# Exploring a nanobody interface with an SseB domain protein

The target is an SseB protein N-terminal domain-containing protein from Eubacteriales.

Target sequence: MPQDKSLQMNQTIETAILQLQQSPTPEQLAHTLTVVRRCMQAGGQWIVAVEPVPGGGQVQPRVVTTADGASWWYAFTSFEEQMKSPDTVKSTFLADIDKLFAAALSTPEIAGIIVNPWHCTLQLDKELIRIIQPGRAG

Starting nanobody, numbered sequentially along the chain: QVQLQESGGGLVQAGGSLRLSCVASGRTSSLEGMVWFRQAPGKERKFVAAIRGDLLLYAESVKGRFTISRDNAKNTVHLQMNSLKPEDTAVYYCHSRDTDSGDQYWGKGTQVTVSS

Predicted structure:
């Protein structure tokens, strides 16, 4: 999969996240969300870590927890980011960003999605996800 | 130069608890977080738990039983281990990586033995 165009456009997302980390202003956040939206609209995908559901043969997205006790799905913009995880990721799939956002919004047990939890991190709570996916007005 | 030192291991009966500590010293400002691994005899080293900033990640086998935390000094990370099982028997290592250089640091390990 070295030519997967749906992952290659994520380089613009990673660049925006690094810029946001260096200059965490509302303007830079808005830019980062706009870059994510454009990649999503172009059919962009993220790598989602999954784990087996006990007894079912089904899988579910793996979670990371924030110190306040909230659970988050997490995803990676590239296989390079996946390899930085301290836990060896055994199973993954490519998820369309728009479908992943829709699934997250319909899952009350999680607070949102953390992109690249171990390096160029973007924490997308449900409010930010809704901003990226403006409803019918978008 | 970073040095990591684990403490708090020991012998405990199944169902019991232990609290491990990992103290980091030296030039710790560039560390990417702290990770606990464990290794049973003859087995590969396995991930247990990690903390980076406010993010906490657990192996499935310990979720709900183990809690990773950082004290106010940020130079010490704890692993509270409850409801211990014989399968948790291992040498527990703390690990960190320098974000700037990529250098990896390991402690010498602390033995945890859970008897039935």

All structures here are computer models of target and binder together, so every binding outcome is a prediction rather than a measurement.

## CDR2 and the target's W118 loop

Is R52H predicted to weaken or strengthen binding? It weakens it greatly, and the starting design remains the running best. The binder's R52, in CDR2, lies against the target's W118 and H119 and hydrogen bonds to T121 and the backbone of P117 and H119. With histidine, the model finds no reliable placement for the binder. A short ring probably cannot match the reach of arginine and its spread of hydrogen bond donors.

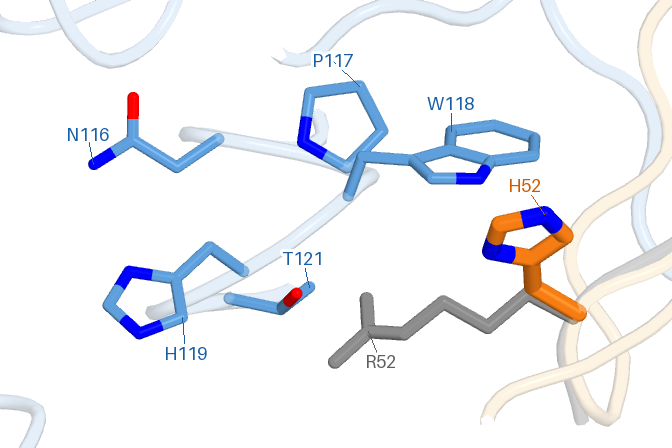
R52H overlaid on the earlier pose near target P117, W118, H119 and T121, with the old side chain gray, the new one orange and target residues blue, as in all the close-ups. The close-ups each come from a single predicted structure, whose polar contacts are dashed; the text counts only contacts that most of the models share.

Would the A50T variant be better, worse or a tie in predicted binding? About a tie, so alanine stays. The binder's A50, in CDR2, nestles against target P86 and W118, whereas threonine only grazes W118. The binder shifts: its framework residue F47 leaves P86 and D87 for W118, its F37 picks up D87, and its R52 loses the bond to the H119 backbone. The gains and losses appear to cancel.

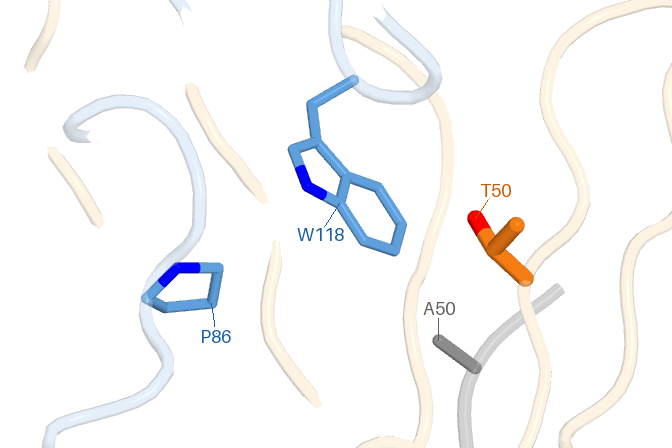
A50T beside target P86 and W118.

True or false: R52M with L55I is expected to make a weaker binder. True, much weaker, and neither substitution is kept. The binder's L55, also in CDR2, rests against target I114 and P117 in the running best, but the variant has no dependable pose. Methionine cannot donate the hydrogen bonds that R52 makes, which is a plausible cause, though this pair alone cannot separate the two effects.

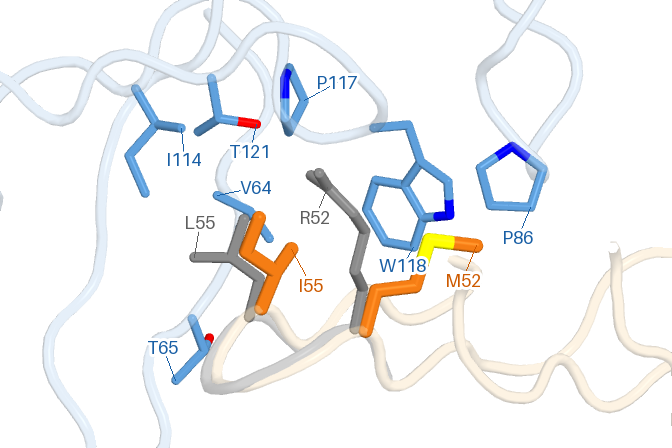
R52M and L55I overlaid on the earlier pose, with target V64, I114, P117, W118 and T121.

How does A50D with L57Y change predicted affinity? It probably lowers it sharply, and the pair is dropped. The binder's A50 meets target P86 and W118, while its L57, further along CDR2, sits among V64, Y74 and W118. The variant cannot be placed with any certainty. Aspartate brings a charge to a nonpolar spot and tyrosine may crowd the space leucine fills, so either could be responsible.

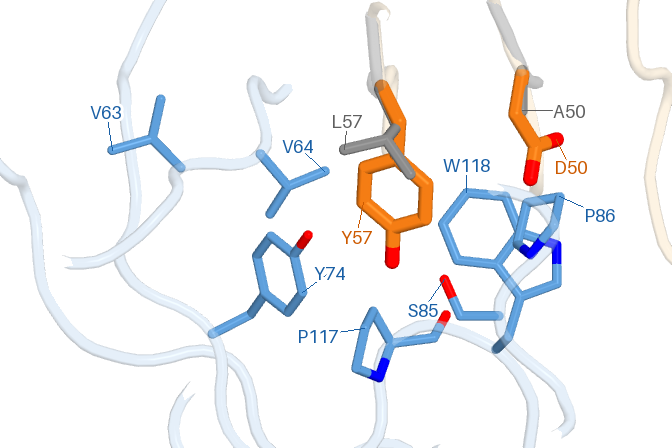
A50D and L57Y overlaid on the earlier pose, with target V64, Y74, P86 and W118.

## The target's T65 strand and the rim of the site

Is computed binding up, down or flat after L56F? Down, so leucine stays. The binder's L56, in CDR2, pairs backbone to backbone with target T65 and leans on T65 and T66. Phenylalanine instead pairs with A67, the former partner of binder D54, while binder Y58 takes over T65. CDR2 has slid along the target strand, and binder L55 and F47 lose hold of I114 and P86, respectively. The ring seems to suit the original alignment poorly.

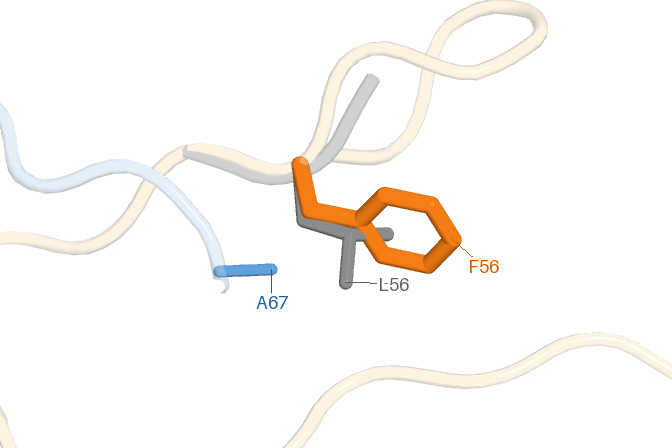
L56F near target A67, with the old binder overlaid on the new pose.

Does E32L weaken or strengthen binding in the model? It weakens it and is set aside. The binder's E32, in CDR1, only brushes target W118, yet the leucine variant has no trustworthy pose. So faint a contact does not explain the result.

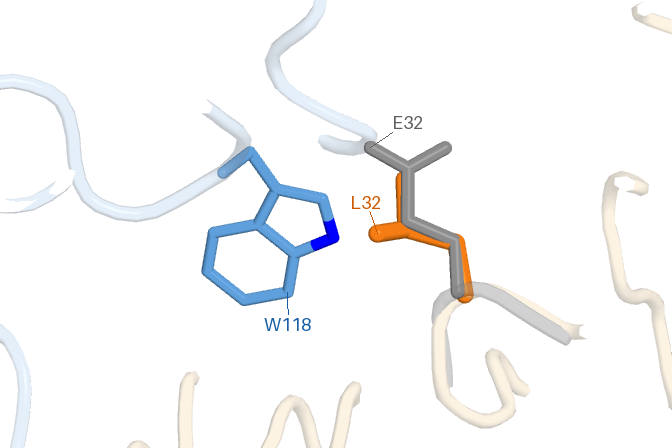
E32L overlaid on the earlier pose beside target W118.

Does the R52M variant come out better, worse or tied in the prediction? Far worse, and arginine stays. The binder again finds no settled position once R52 and its bonds to target P117, H119 and T121 are gone. This substitution alone is therefore enough to account for the earlier result with L55I. A long, flexible side chain apparently does not suffice here without polar groups at its tip.

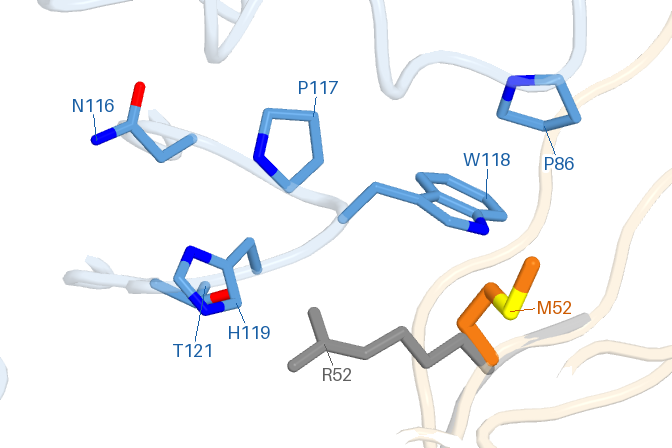
R52M overlaid on the earlier pose, with target P117, W118, H119 and T121.

True or false: L57M lowers the binder's predicted affinity. False; it barely shifts, and the running best keeps leucine. Methionine meets the same target residues, V64, Y74 and W118, and binder R52 adds a hydrogen bond to the W118 backbone with no clear benefit. This patch seems to accept another flexible, nonpolar side chain of similar size.

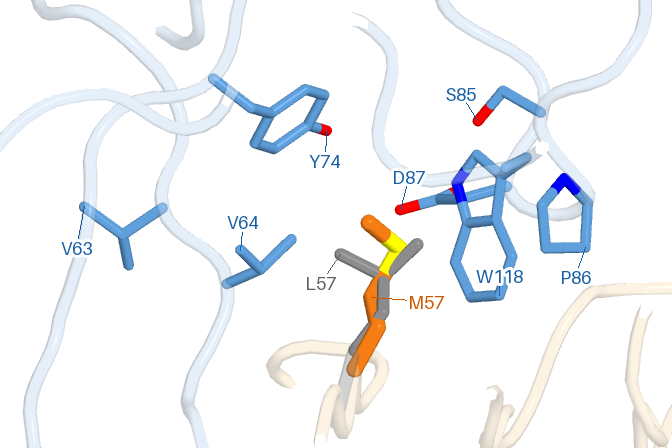
L57M among target V64, Y74 and W118.

What does E32L with L56N do to expected affinity? It probably lowers it a great deal, and both are discarded. In the running best, binder E32 skims target W118 and binder L56 lies along T65 and T66; the variant has no convincing pose. E32L alone costs less, which suggests that a short, polar asparagine at 56 adds to the damage, though it is not tested separately.

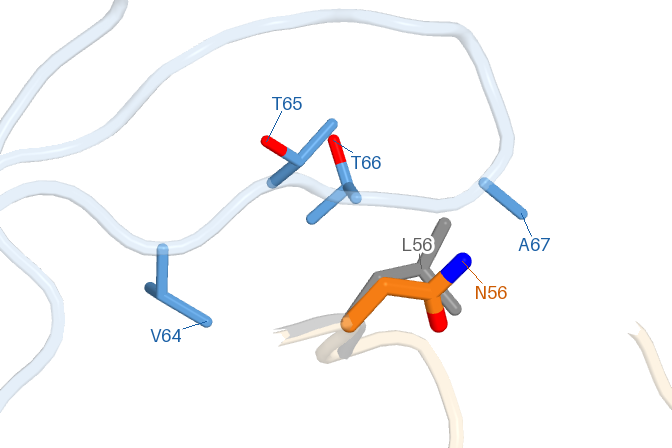
L56N overlaid on the earlier pose, along target V64, T65, T66 and A67.

Up, down or flat: where does predicted binding go after L56Y? Down, leaving the running best unchanged. Tyrosine gives up leucine's backbone pairing with target T65 and rests against A67. As with phenylalanine, binder Y58 takes over T65, and the binder loses contacts with P86 and I114 and the D54 bond to A67. A new salt bridge from binder E44 to target K90 does not make up the difference. Both aromatic rings appear to push CDR2 out of register.

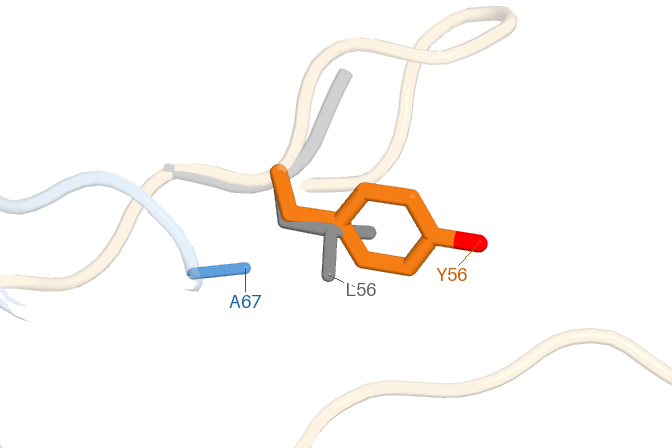
L56Y near target A67, with the old binder overlaid on the new pose.

Should L55I with L56M weaken or strengthen binding, according to the model? The pair strengthens it, and this variant becomes the running best. The binder's I55 keeps leucine's contacts with target I114 and P117 and also reaches V64. Its M56 preserves the backbone pairing with T65 and extends its contact from T65 and T66 to A67. Broader nonpolar contact in the original alignment is the likely reason, but neither substitution can be credited alone.

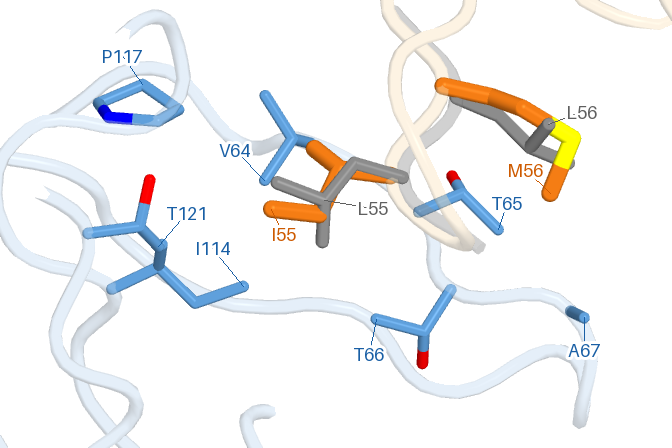
L55I and L56M with target V64, T65, T66, A67, I114 and P117.

Is the variant with I51W and Y58D computed to be better, worse or a tie? Much worse, so it is not carried forward. Both CDR2 positions are marginal to the interface: binder I51 just reaches target W118, and binder Y58 just reaches R62. The variant's pose is nevertheless unresolved. The contacts offer no explanation, although either large change might disturb the shape of CDR2 itself.

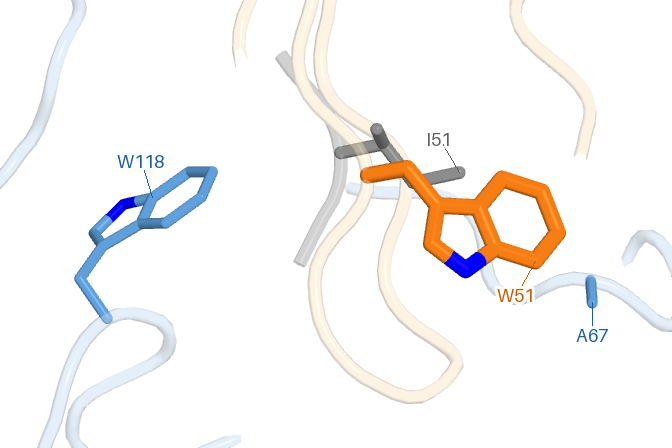
I51W near target A67 and W118.

## The target surface around V64, P86 and W118

True or false: the model makes the L57V variant a weaker binder. True, by a wide margin, and leucine is retained. The binder's L57 touches target V64, Y74 and W118, while valine keeps V64 and W118 but falls short of Y74. Since methionine is tolerated here, valine's shorter reach or its branching next to the backbone may be the problem.

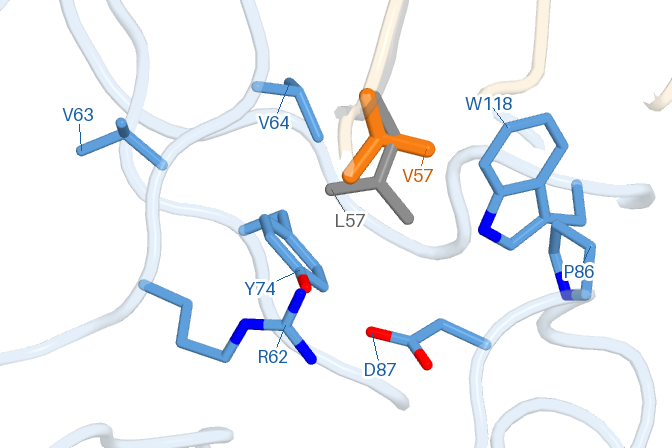
L57V with target V64, Y74 and W118.

How is G33Y expected to change affinity? It probably raises it, and the variant becomes the running best. The binder's G33, in CDR1, has no side chain and makes no consistent contact with the target. Tyrosine lies against target P86 and hydrogen bonds to the backbone of K84. Aromatic rings often sit well on proline, and this one seems to occupy previously unused space.

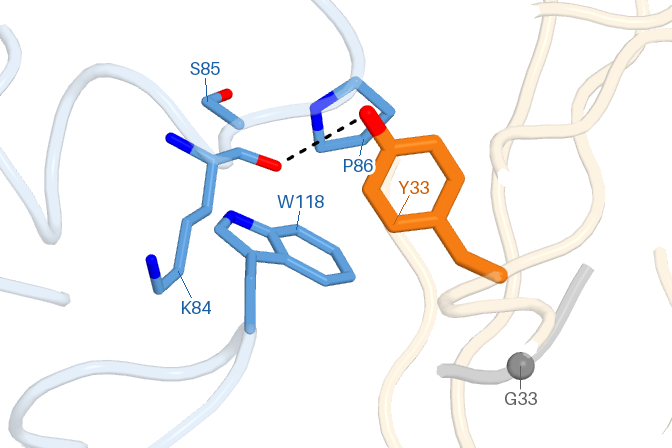
G33Y with target K84, S85, P86 and W118.

With Y33 in place, is modelled binding up, down or flat after L57V? Far down, so leucine stays. Valine again holds target V64 and W118 and loses leucine's contact with Y74. The added CDR1 contact does not rescue it, which suggests that position 57 needs a suitable side chain regardless.

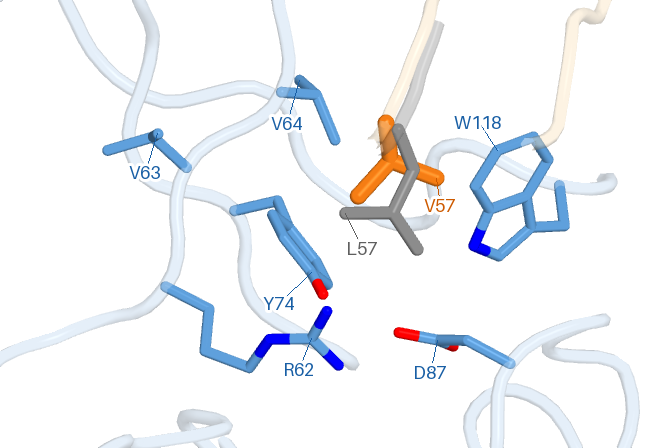
L57V in the Y33 design, with target V64, Y74 and W118.

Does Y33T weaken or strengthen predicted binding? It strengthens it, and threonine enters the running best. The binder's T33 gives up tyrosine's hydrogen bond to the target K84 backbone, keeps P86 and gains W118. Both residues improve on glycine and both touch P86, so covering that proline may be the shared benefit. A compact side chain that also meets W118 appears to be worth more than the lost bond.

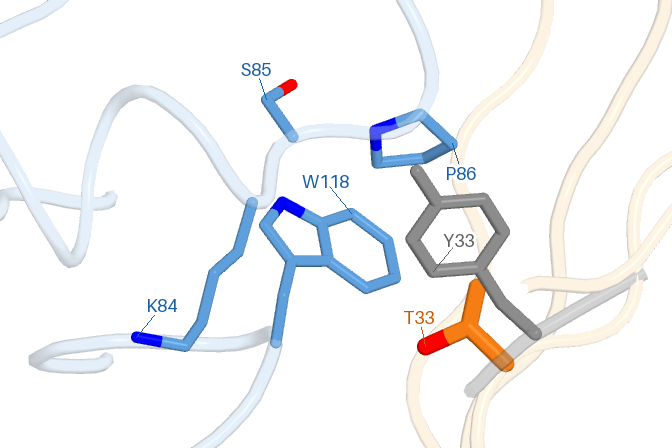
Y33T with target K84, S85, P86 and W118.

## CDR2 between the target's A67 and P117

Is the prediction for R52K with D54L better, worse or a tie? Worse, and neither is adopted. The binder's K52 still meets target W118 and bonds to T121, but loses arginine's contact with H119 and its bonds to the P117 and H119 backbone. Its L54, in CDR2, keeps aspartate's contact and backbone pairing with A67. The visible losses point to lysine, whose single amino group cannot span the loop as arginine's tip does, but D54L may also contribute.

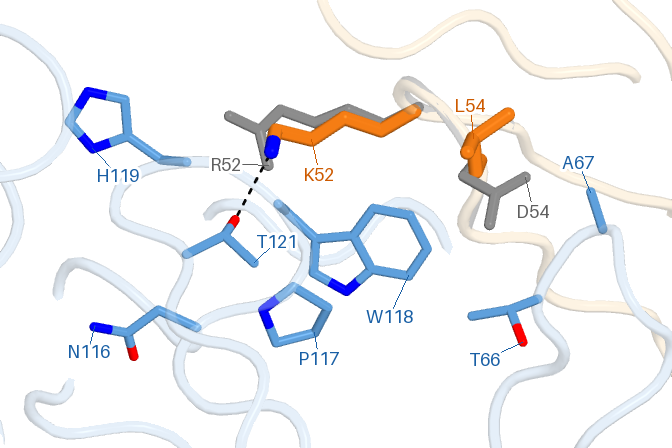
R52K and D54L with target A67, P117, W118, H119 and T121.

True or false: I55Y with M56H should make a weaker binder in the model. True, far weaker, so the running best stands. The binder's Y55 keeps isoleucine's contacts with target V64, I114 and P117, adds T66 and W118, and bonds to the P117 backbone. Its H56 stays paired with T65 and bonds further to that backbone, but loses methionine's contacts with T66 and A67. The added contacts do not explain such a drop. Crowding or the burial of polar groups might, and either substitution could be the cause.

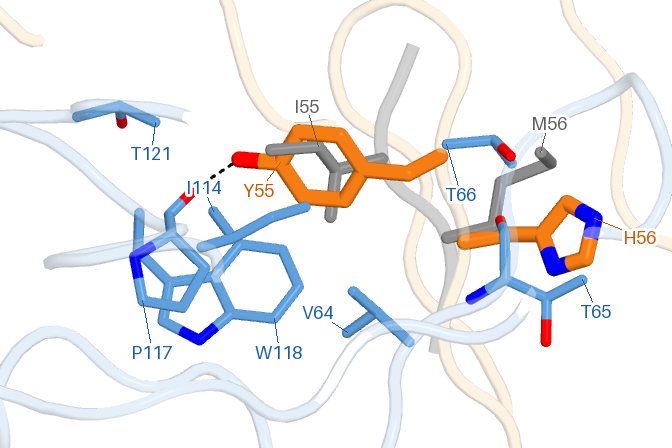
I55Y and M56H with target V64, T65, T66, I114, P117 and W118.

## The complete interface

The best design overall carries G33T, L55I and L56M. It is predicted to bind far better than the starting nanobody, and its interface is modelled with confidence.

Final sequence: QVQLQESGGGLVQAGGSLRLSCVASGRTSSLETMVWFRQAPGKERKFVAAIRGDIMLYAESVKGRFTISRDNAKNTVHLQMNSLKPEDTAVYYCHSRDTDSGDQYWGKGTQVTVSS

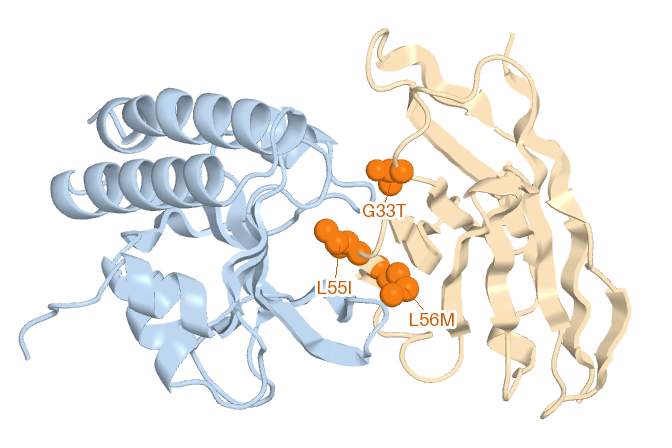
The whole final complex, with the target pale blue, the binder pale orange and the side chains that differ from the start as orange spheres.

The predictions favor a binder that grips this target mainly through CDR2. Arginine at binder position 52 suits the target loop from P117 to T121, and every variant that replaces it fares worse. The backbones of binder positions 54 and 56 should stay paired with target A67 and T65. Ring-free, nonpolar side chains are favored at 55 and 56, with isoleucine and methionine the best pair tried. Position 57 favors leucine or methionine against target V64 and W118. Its contact with Y74 is absent from the final model, so that contact may not be essential.

Around target P86, the predictions favor threonine at binder position 33, ahead of tyrosine and then glycine, alongside a small residue at 50. Binder V35 and F47 complete that patch, though neither is varied. Binder E60 remains close to the like-charged target E51, also untested.

The models argue against phenylalanine or tyrosine at 56, valine at 57 and leucine at 32. Aspartate at 50 or 58, tryptophan at 51, tyrosine at 55 or 57, and asparagine or histidine at 56 also warrant caution, although each appears only in an unfavorable pair.